A helix rich in aliphatic side chains next to a β-strand poses a mixed chemical problem: nonpolar surface has to be covered without leaving nearby polar groups stripped of water and unpaired. The site considered here was of that kind, on an acetyltransferase (GNAT) domain-containing protein from Halanaerobium. All structures and binding effects described below were computed, not measured.

Target sequence: MKYQGKGLATEAVTAVLNYLFFDLNKHRVTASVDPDNLKSINLLERLGMRKEAHFKKSVFINGKWKDDIIYAVLKEEWI

Starting binder sequence: MKIFFIILARLNPETDEASIDVSELDQDDDVTSEDLAQIAKDDMDFHVRVKGEKNIELLLTDVKGEILVHLKNN

Structure prediction before any mutation:
Amino acid sequence: MKYQGKGLATEAVTAVLNYLFFDLNKHRVTASVDPDNLKSINLLERLGMRKEAHFKKSVFINGKWKDDIIYAVLKEEWI
Amino acid sequence: MKIFFIILARLNPETDEASIDVSELDQDDDVTSEDLAQIAKDDMDFHVRVKGEKNIELLLTDVKGEILVHLKNN
């Protein structure tokens, strides 16, 4: 079953970005994602967001240090 | 049972930046208005609620839990 590529999550994130960029006039949106979350990583890349950083063990969650990957997109890139 | 995407959005009041944190399908079973109000008390967030594969409702709220965007698929 191949519903990950069907666009449900893509539609949701697209709507959020449209709202942030055009209704709230943000110039830049970032997304923080866990390296193990391959579904979200693939979605962000499919939307055209750039990986800008991979912070090693920068987040302390549940007693462990975890990595954090930052994606970003500019309003001028979203148009 | 409902399937939800939860997209938390944080607005930076000092800049024109925002950040999002995308949660996949099996993060929550349901999100109530009380859940949204609790998140709004803790910080400024937006939430996206997606219901099922055929009925997609996109629900964004502000920190008070007010609905900002309600989009339907098809």

The starting design, a 74-residue minibinder, could not be placed on the target with confidence. Every change below was made in the binder.

## Candidate 1

The binder was changed by I7→S in strand 1, E24→Q in strand 2 and L60→K in strand 3, none of which replaced a residue with known contacts. What followed for predicted binding was essentially no net effect. Exchanging two aliphatic side chains for polar ones and removing an acid left the placement uncertain, and the starting design was retained.

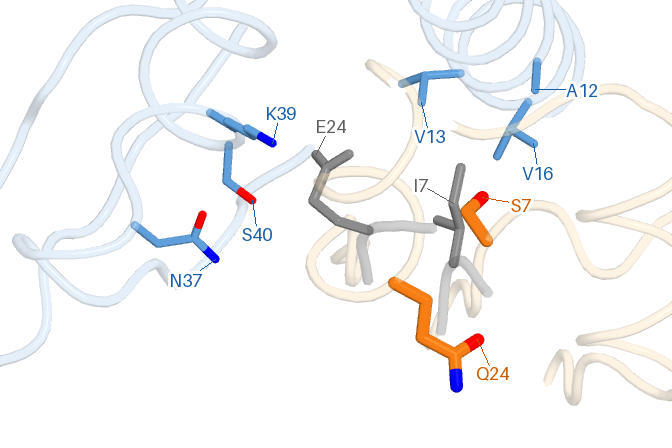
I7→S and E24→Q with target A12, V13, V16, N37, K39 and S40; in close-ups, old side chains are gray, new ones orange and target residues blue. Here and below, any dashes link polar atoms that lie close in one sampled model; the text counts only contacts that most of the models share.

## Candidate 2

E17→R in strand 2, F46→M in helix 1 and L68→K in strand 4 were applied at positions with no established partners. Contact with the target was expected to weaken. The set added positive charge and removed an aromatic ring, but no reliable pose showed which mattered. It was not kept.

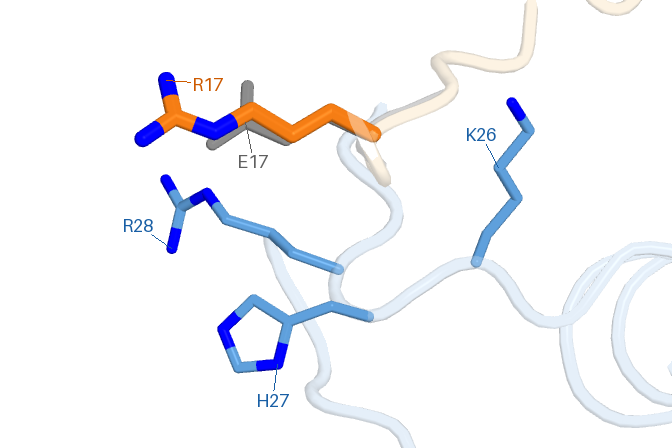
E17→R with target K26, H27 and R28.

## Candidate 3

D16→T and A18→L altered strand 2, and L68→F altered strand 4; the original contacts were unknown. The computed call was that binding went down. The extra nonpolar bulk yielded no credible interface, and the starting design remained the best design so far.

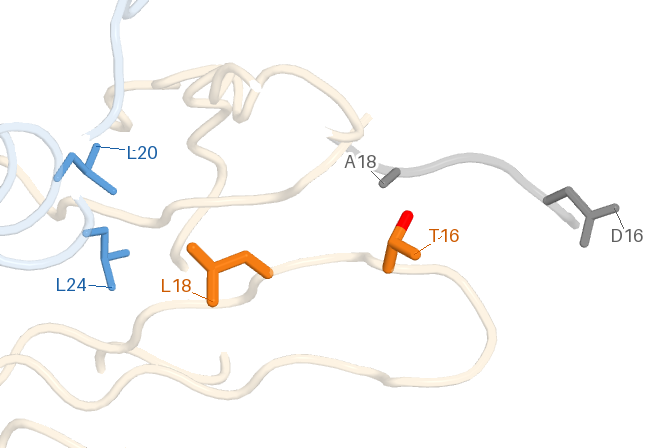
A18→L and D16→T with target L20 and L24, the old binder laid onto the new pose.

## Candidate 4

The variant carrying L11→F in strand 1, E53→K in a loop and N73→F in strand 4 was compared with the starting design, where these residues had no assignable contacts. Its predicted binding was judged worse. Two added rings and a charge reversal left the binding mode unresolved, so the cause was unclear, and all three were dropped.

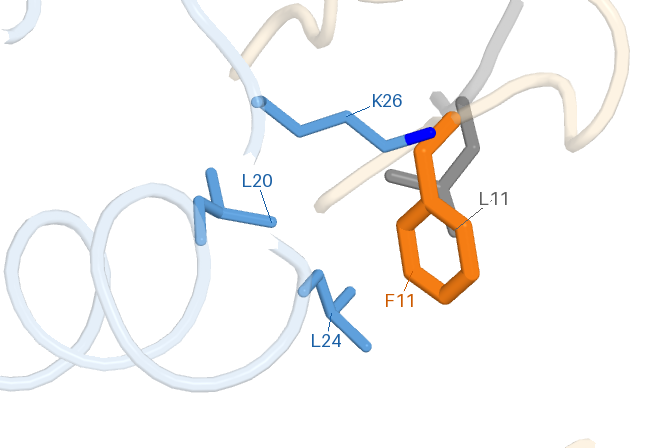
L11→F with target L20, L24 and K26.

## Candidate 5

The binder was changed by T15→V in a loop, I20→L in strand 2 and L71→M in strand 4, again without known partners. The modelled consequence was impaired binding. These changes roughly conserved size, although leucine lacks the β-branching that suits isoleucine to strands. No dependable pose was available to test that explanation, and the set was discarded.

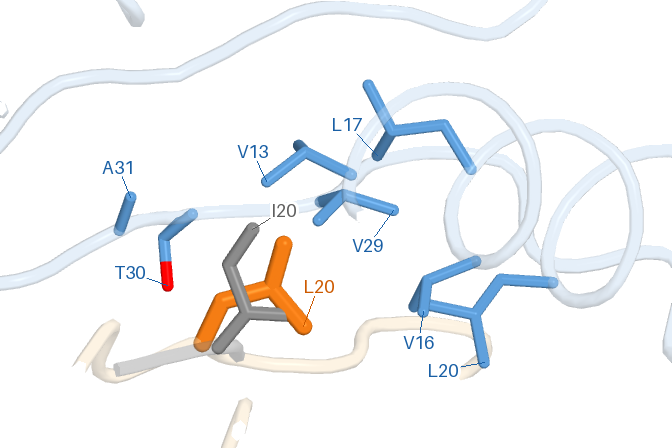
I20→L with target V13, V16, L17, L20 and V29 to A31.

## Candidate 6

F5→Q in strand 1, E17→L in strand 2 and F46→W in helix 1 replaced residues whose contacts were undetermined. With these applied, association was predicted to weaken. The binder still had no settled position, so removing the acid at 17 had not sufficed in this combination. Nothing was carried forward.

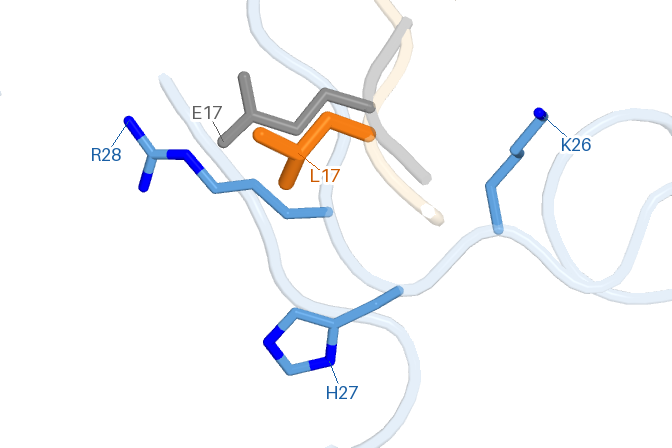
E17→L with target K26, H27 and R28.

## Candidate 7

I20→V and V22→K in strand 2 accompanied L68→Y in strand 4, all at positions without defined contacts. The prediction was that binding fell. Shortening one aliphatic side chain and replacing another with a charge could have reduced nonpolar packing, but the docking was too uncertain to say. The starting design stayed in place.

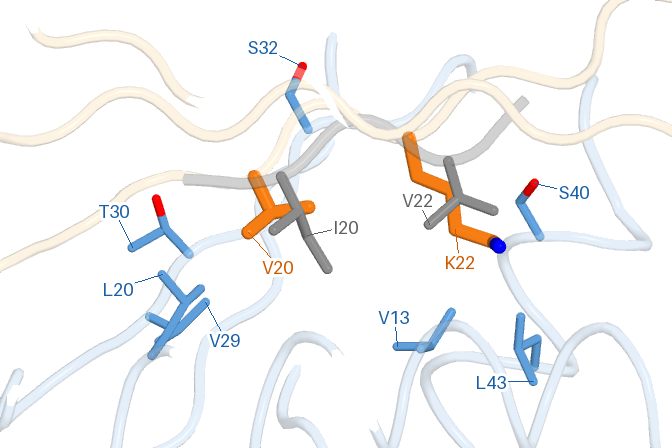
I20→V and V22→K with target V13, L20, V29, T30, S32, S40 and L43.

## Candidate 8

A variant with D16→T and E17→D in strand 2 and N73→Y in strand 4 was assessed against the starting design, which offered no contacts for comparison. Its computed binding was poorer. Aspartate kept the charge at 17 on a shorter side chain; no trustworthy interface emerged to explain the result, and the changes were set aside.

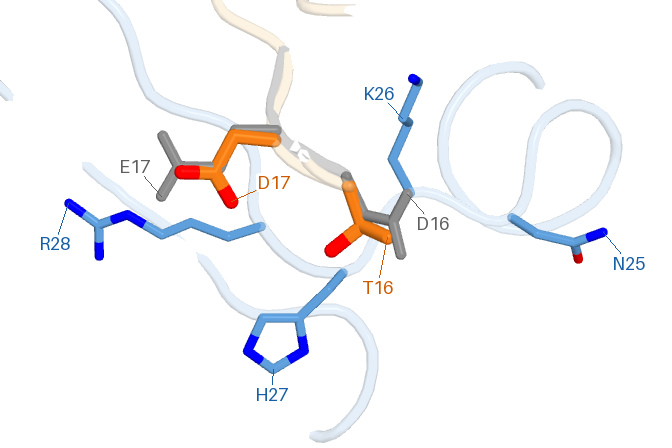
D16→T and E17→D with target N25, K26, H27 and R28.

## Candidate 9

The binder was changed by D16→G, E17→G and V22→P, all in strand 2 and all without identified partners. Predicted binding was impaired, and the pose remained indeterminate. Glycine makes a backbone flexible and proline lacks the amide hydrogen used in strand pairing, so the strand may have been destabilized. The set was not adopted.

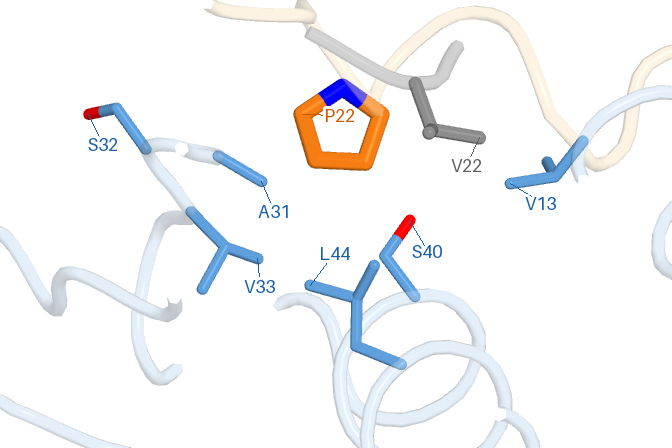
V22→P with target V13, A31, S32, V33, S40 and L44.

## Candidate 10

E17→Q in strand 2 and L59→F in strand 3 replaced two residues with no established contacts. When both were applied, contact with the target was predicted to strengthen.

The binder now had a defined position. Its Q17 hydrogen-bonded to target R28 and lay against it, while its F59 rested on V16 and Y19 of the target helix. A neutral amide can accept a hydrogen bond from arginine at a lower desolvation cost than a carboxylate, and a phenyl ring offers a broad face to valine and tyrosine. Either or both could have contributed. This candidate became the best design so far.

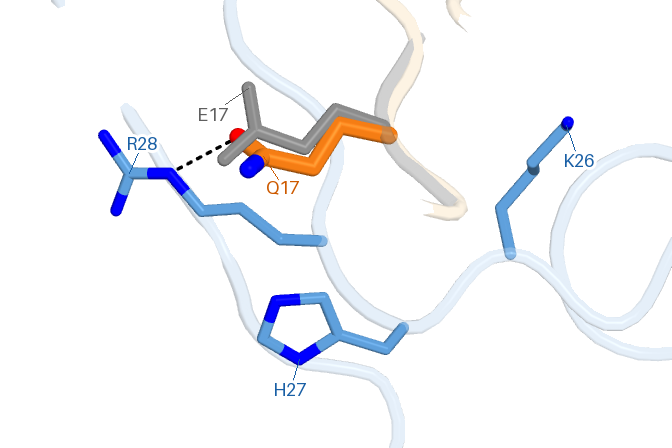
E17→Q with target K26, H27 and R28.

## Candidate 11

F5→D replaced a strand 1 ring that covered target L8, A9 and A12, and F59→I replaced the ring on target V16 and Y19. The computed call was that binding went sharply down. The binder could no longer be placed reliably. Aspartate is costly to bury against leucine and alanine, and isoleucine has less reach than phenylalanine, so both changes plausibly undermined coverage of the helix. Candidate 10 was retained.

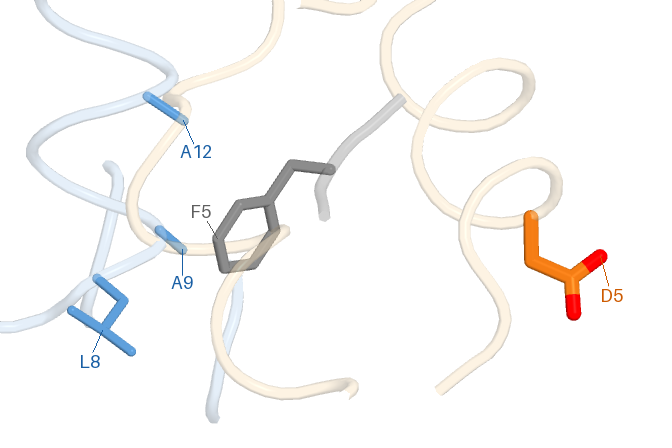
F5→D with target L8, A9 and A12, the variant laid onto the earlier design's pose.

## Candidate 12

This variant combined N12→L in strand 1, I20→A in strand 2 and F59→L. Binder N12 had only grazed target K26; I20 had packed against target V29 and A31 and paired through its backbone with T30; F59 had covered target V16 and Y19. Predicted binding was judged far worse, and the defined pose was lost.

Alanine retains backbone hydrogen-bonding groups but provides little packing and favors strands less, which may have compounded the loss of the ring at 59. Binder Q17 was still present and evidently could not hold the complex against these changes, which were discarded.

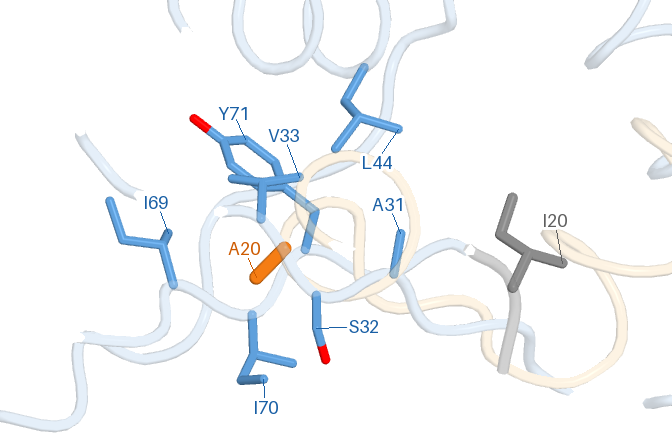
I20→A with target A31, S32, V33, L44, I69, I70 and Y71, the variant laid onto the earlier design's pose.

## Candidate 13

The binder was changed by E57→L and F59→Y in strand 3 and H70→S in strand 4. All three original residues met target Y19: E57 brushed it and L24, F59 packed against it and V16, and H70 leaned on it. The predicted result was impairment.

None of the replacements kept a persistent contact. Serine was probably too short to substitute for histidine, and the tyrosine hydroxyl may have been awkward in a nonpolar spot, although neither was tested alone. Candidate 10 remained the best design so far.

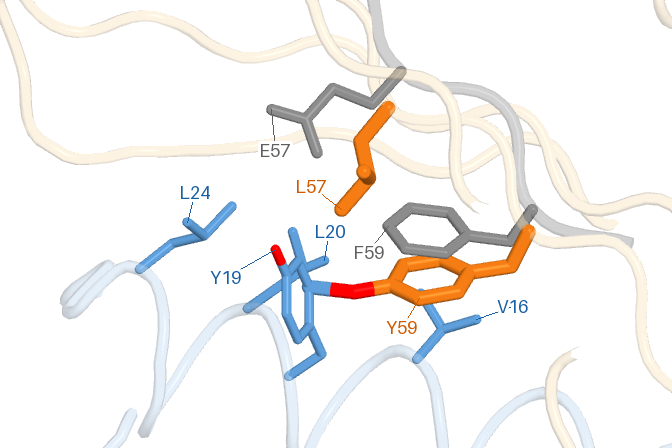
F59→Y and E57→L with target V16, Y19, L20 and L24.

## Candidate 14

I7→K replaced a strand 1 residue seated on target A12, V13 and V16; Q17→V replaced the hydrogen-bonding partner of target R28; and F59→V replaced the ring on target V16 and Y19. With all three applied, binding was expected to weaken greatly.

No reliable placement survived. Lysine brought a charge to an aliphatic patch, while valine could neither hydrogen-bond through its side chain at 17 nor match the ring's area at 59. Any of these could have been responsible, and none was kept.

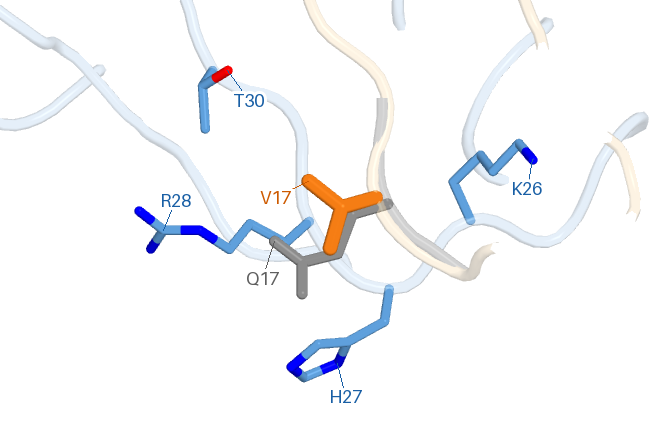
Q17→V with target K26, H27, R28 and T30.

## Candidate 15

I3→V in strand 1, E57→A in strand 3 and K64→Q in a loop were made together. Binder I3 had no lasting contact, E57 lightly touched target Y19 and L24, and K64 skimmed target E11. The computed call was that binding went strongly up.

Binder V3 and A57 made no consistent contacts, and Q64 stayed in marginal contact with target E11. These contacts did not explain the gain, particularly as a positive charge near a glutamate had been removed. All three changes were carried forward in the new best design so far.

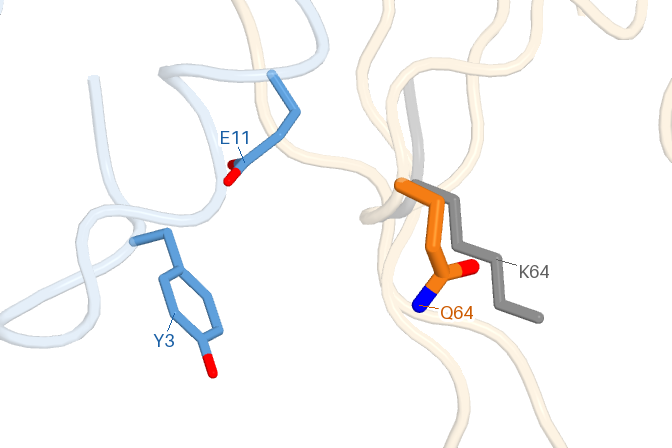
K64→Q with target Y3 and E11.

## Candidate 16

The variant with V3→I, S23→T in strand 2 and A57→E was compared with candidate 15, where none of these positions regularly touched the target. Its predicted binding was judged better, and it was kept.

The restored binder I3 grazed target L8, T23 made no stable contact, and the restored E57 now hydrogen-bonded to target Y19 and packed against it. A carboxylate is a good acceptor for a tyrosine hydroxyl, which may have helped, as may threonine's preference for strands. With both reversions, this design differed from candidate 10 only by K64→Q and S23→T. The net gain since then therefore traced to that pair, perhaps acting indirectly.

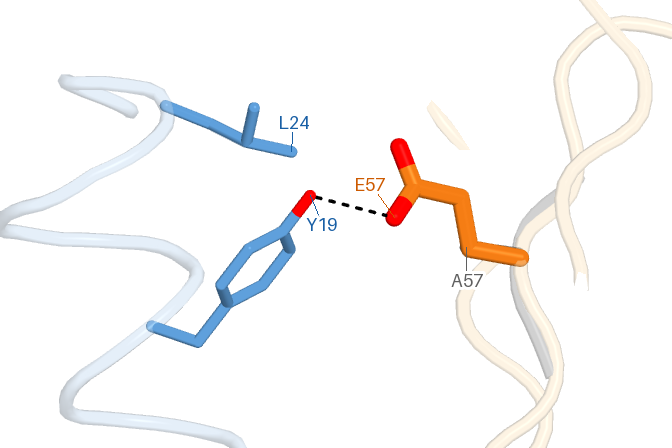
A57→E with target Y19 and L24.

## Final design and site requirements

Candidate 16 was the best overall, with a confidently modelled interface and far better predicted binding than the starting design. It retained E17→Q, S23→T, L59→F and K64→Q.

Final binder sequence: MKIFFIILARLNPETDQASIDVTELDQDDDVTSEDLAQIAKDDMDFHVRVKGEKNIELFLTDVQGEILVHLKNN

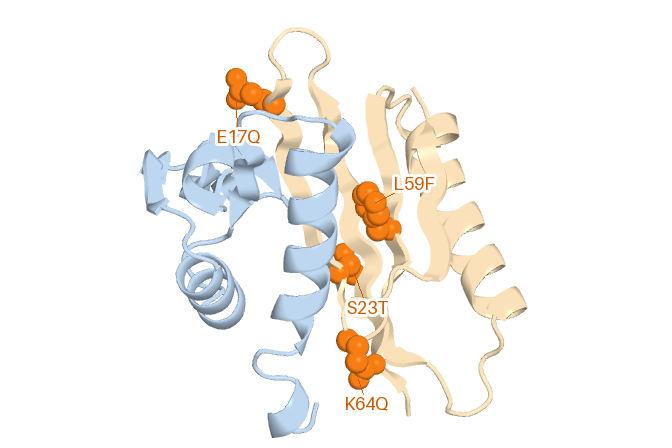
The whole final complex, with the target pale blue, the binder pale orange and side chains that differ from the start as orange spheres.

The predictions favored a largely nonpolar sheet face against the target helix. Binder F5 covered target L8, A9 and A12, and binder I7 covered target A12, V13 and V16. Binder A9, L11, T61 and V63 extended the packing to target L20, L24 and K26, A12, and L8, respectively. Around target Y19, the favored arrangement was phenylalanine at binder position 59, histidine at 70 and a hydrogen-bonding glutamate at 57, although alanine there was also compatible with a large predicted gain.

Along the target strand, the models favored backbone pairing of binder D16, A18 and I20 with target H27, R28 and T30, supported by glutamine at 17 against target R28 and a β-branched aliphatic side chain at 20 against target V29. Changes were never tested singly, so the cautions apply to combinations: the predictions disfavored those that put charge at binder positions 5 or 7, shortened 20 or 70, introduced glycine and proline into strand 2, or replaced Q17 or F59.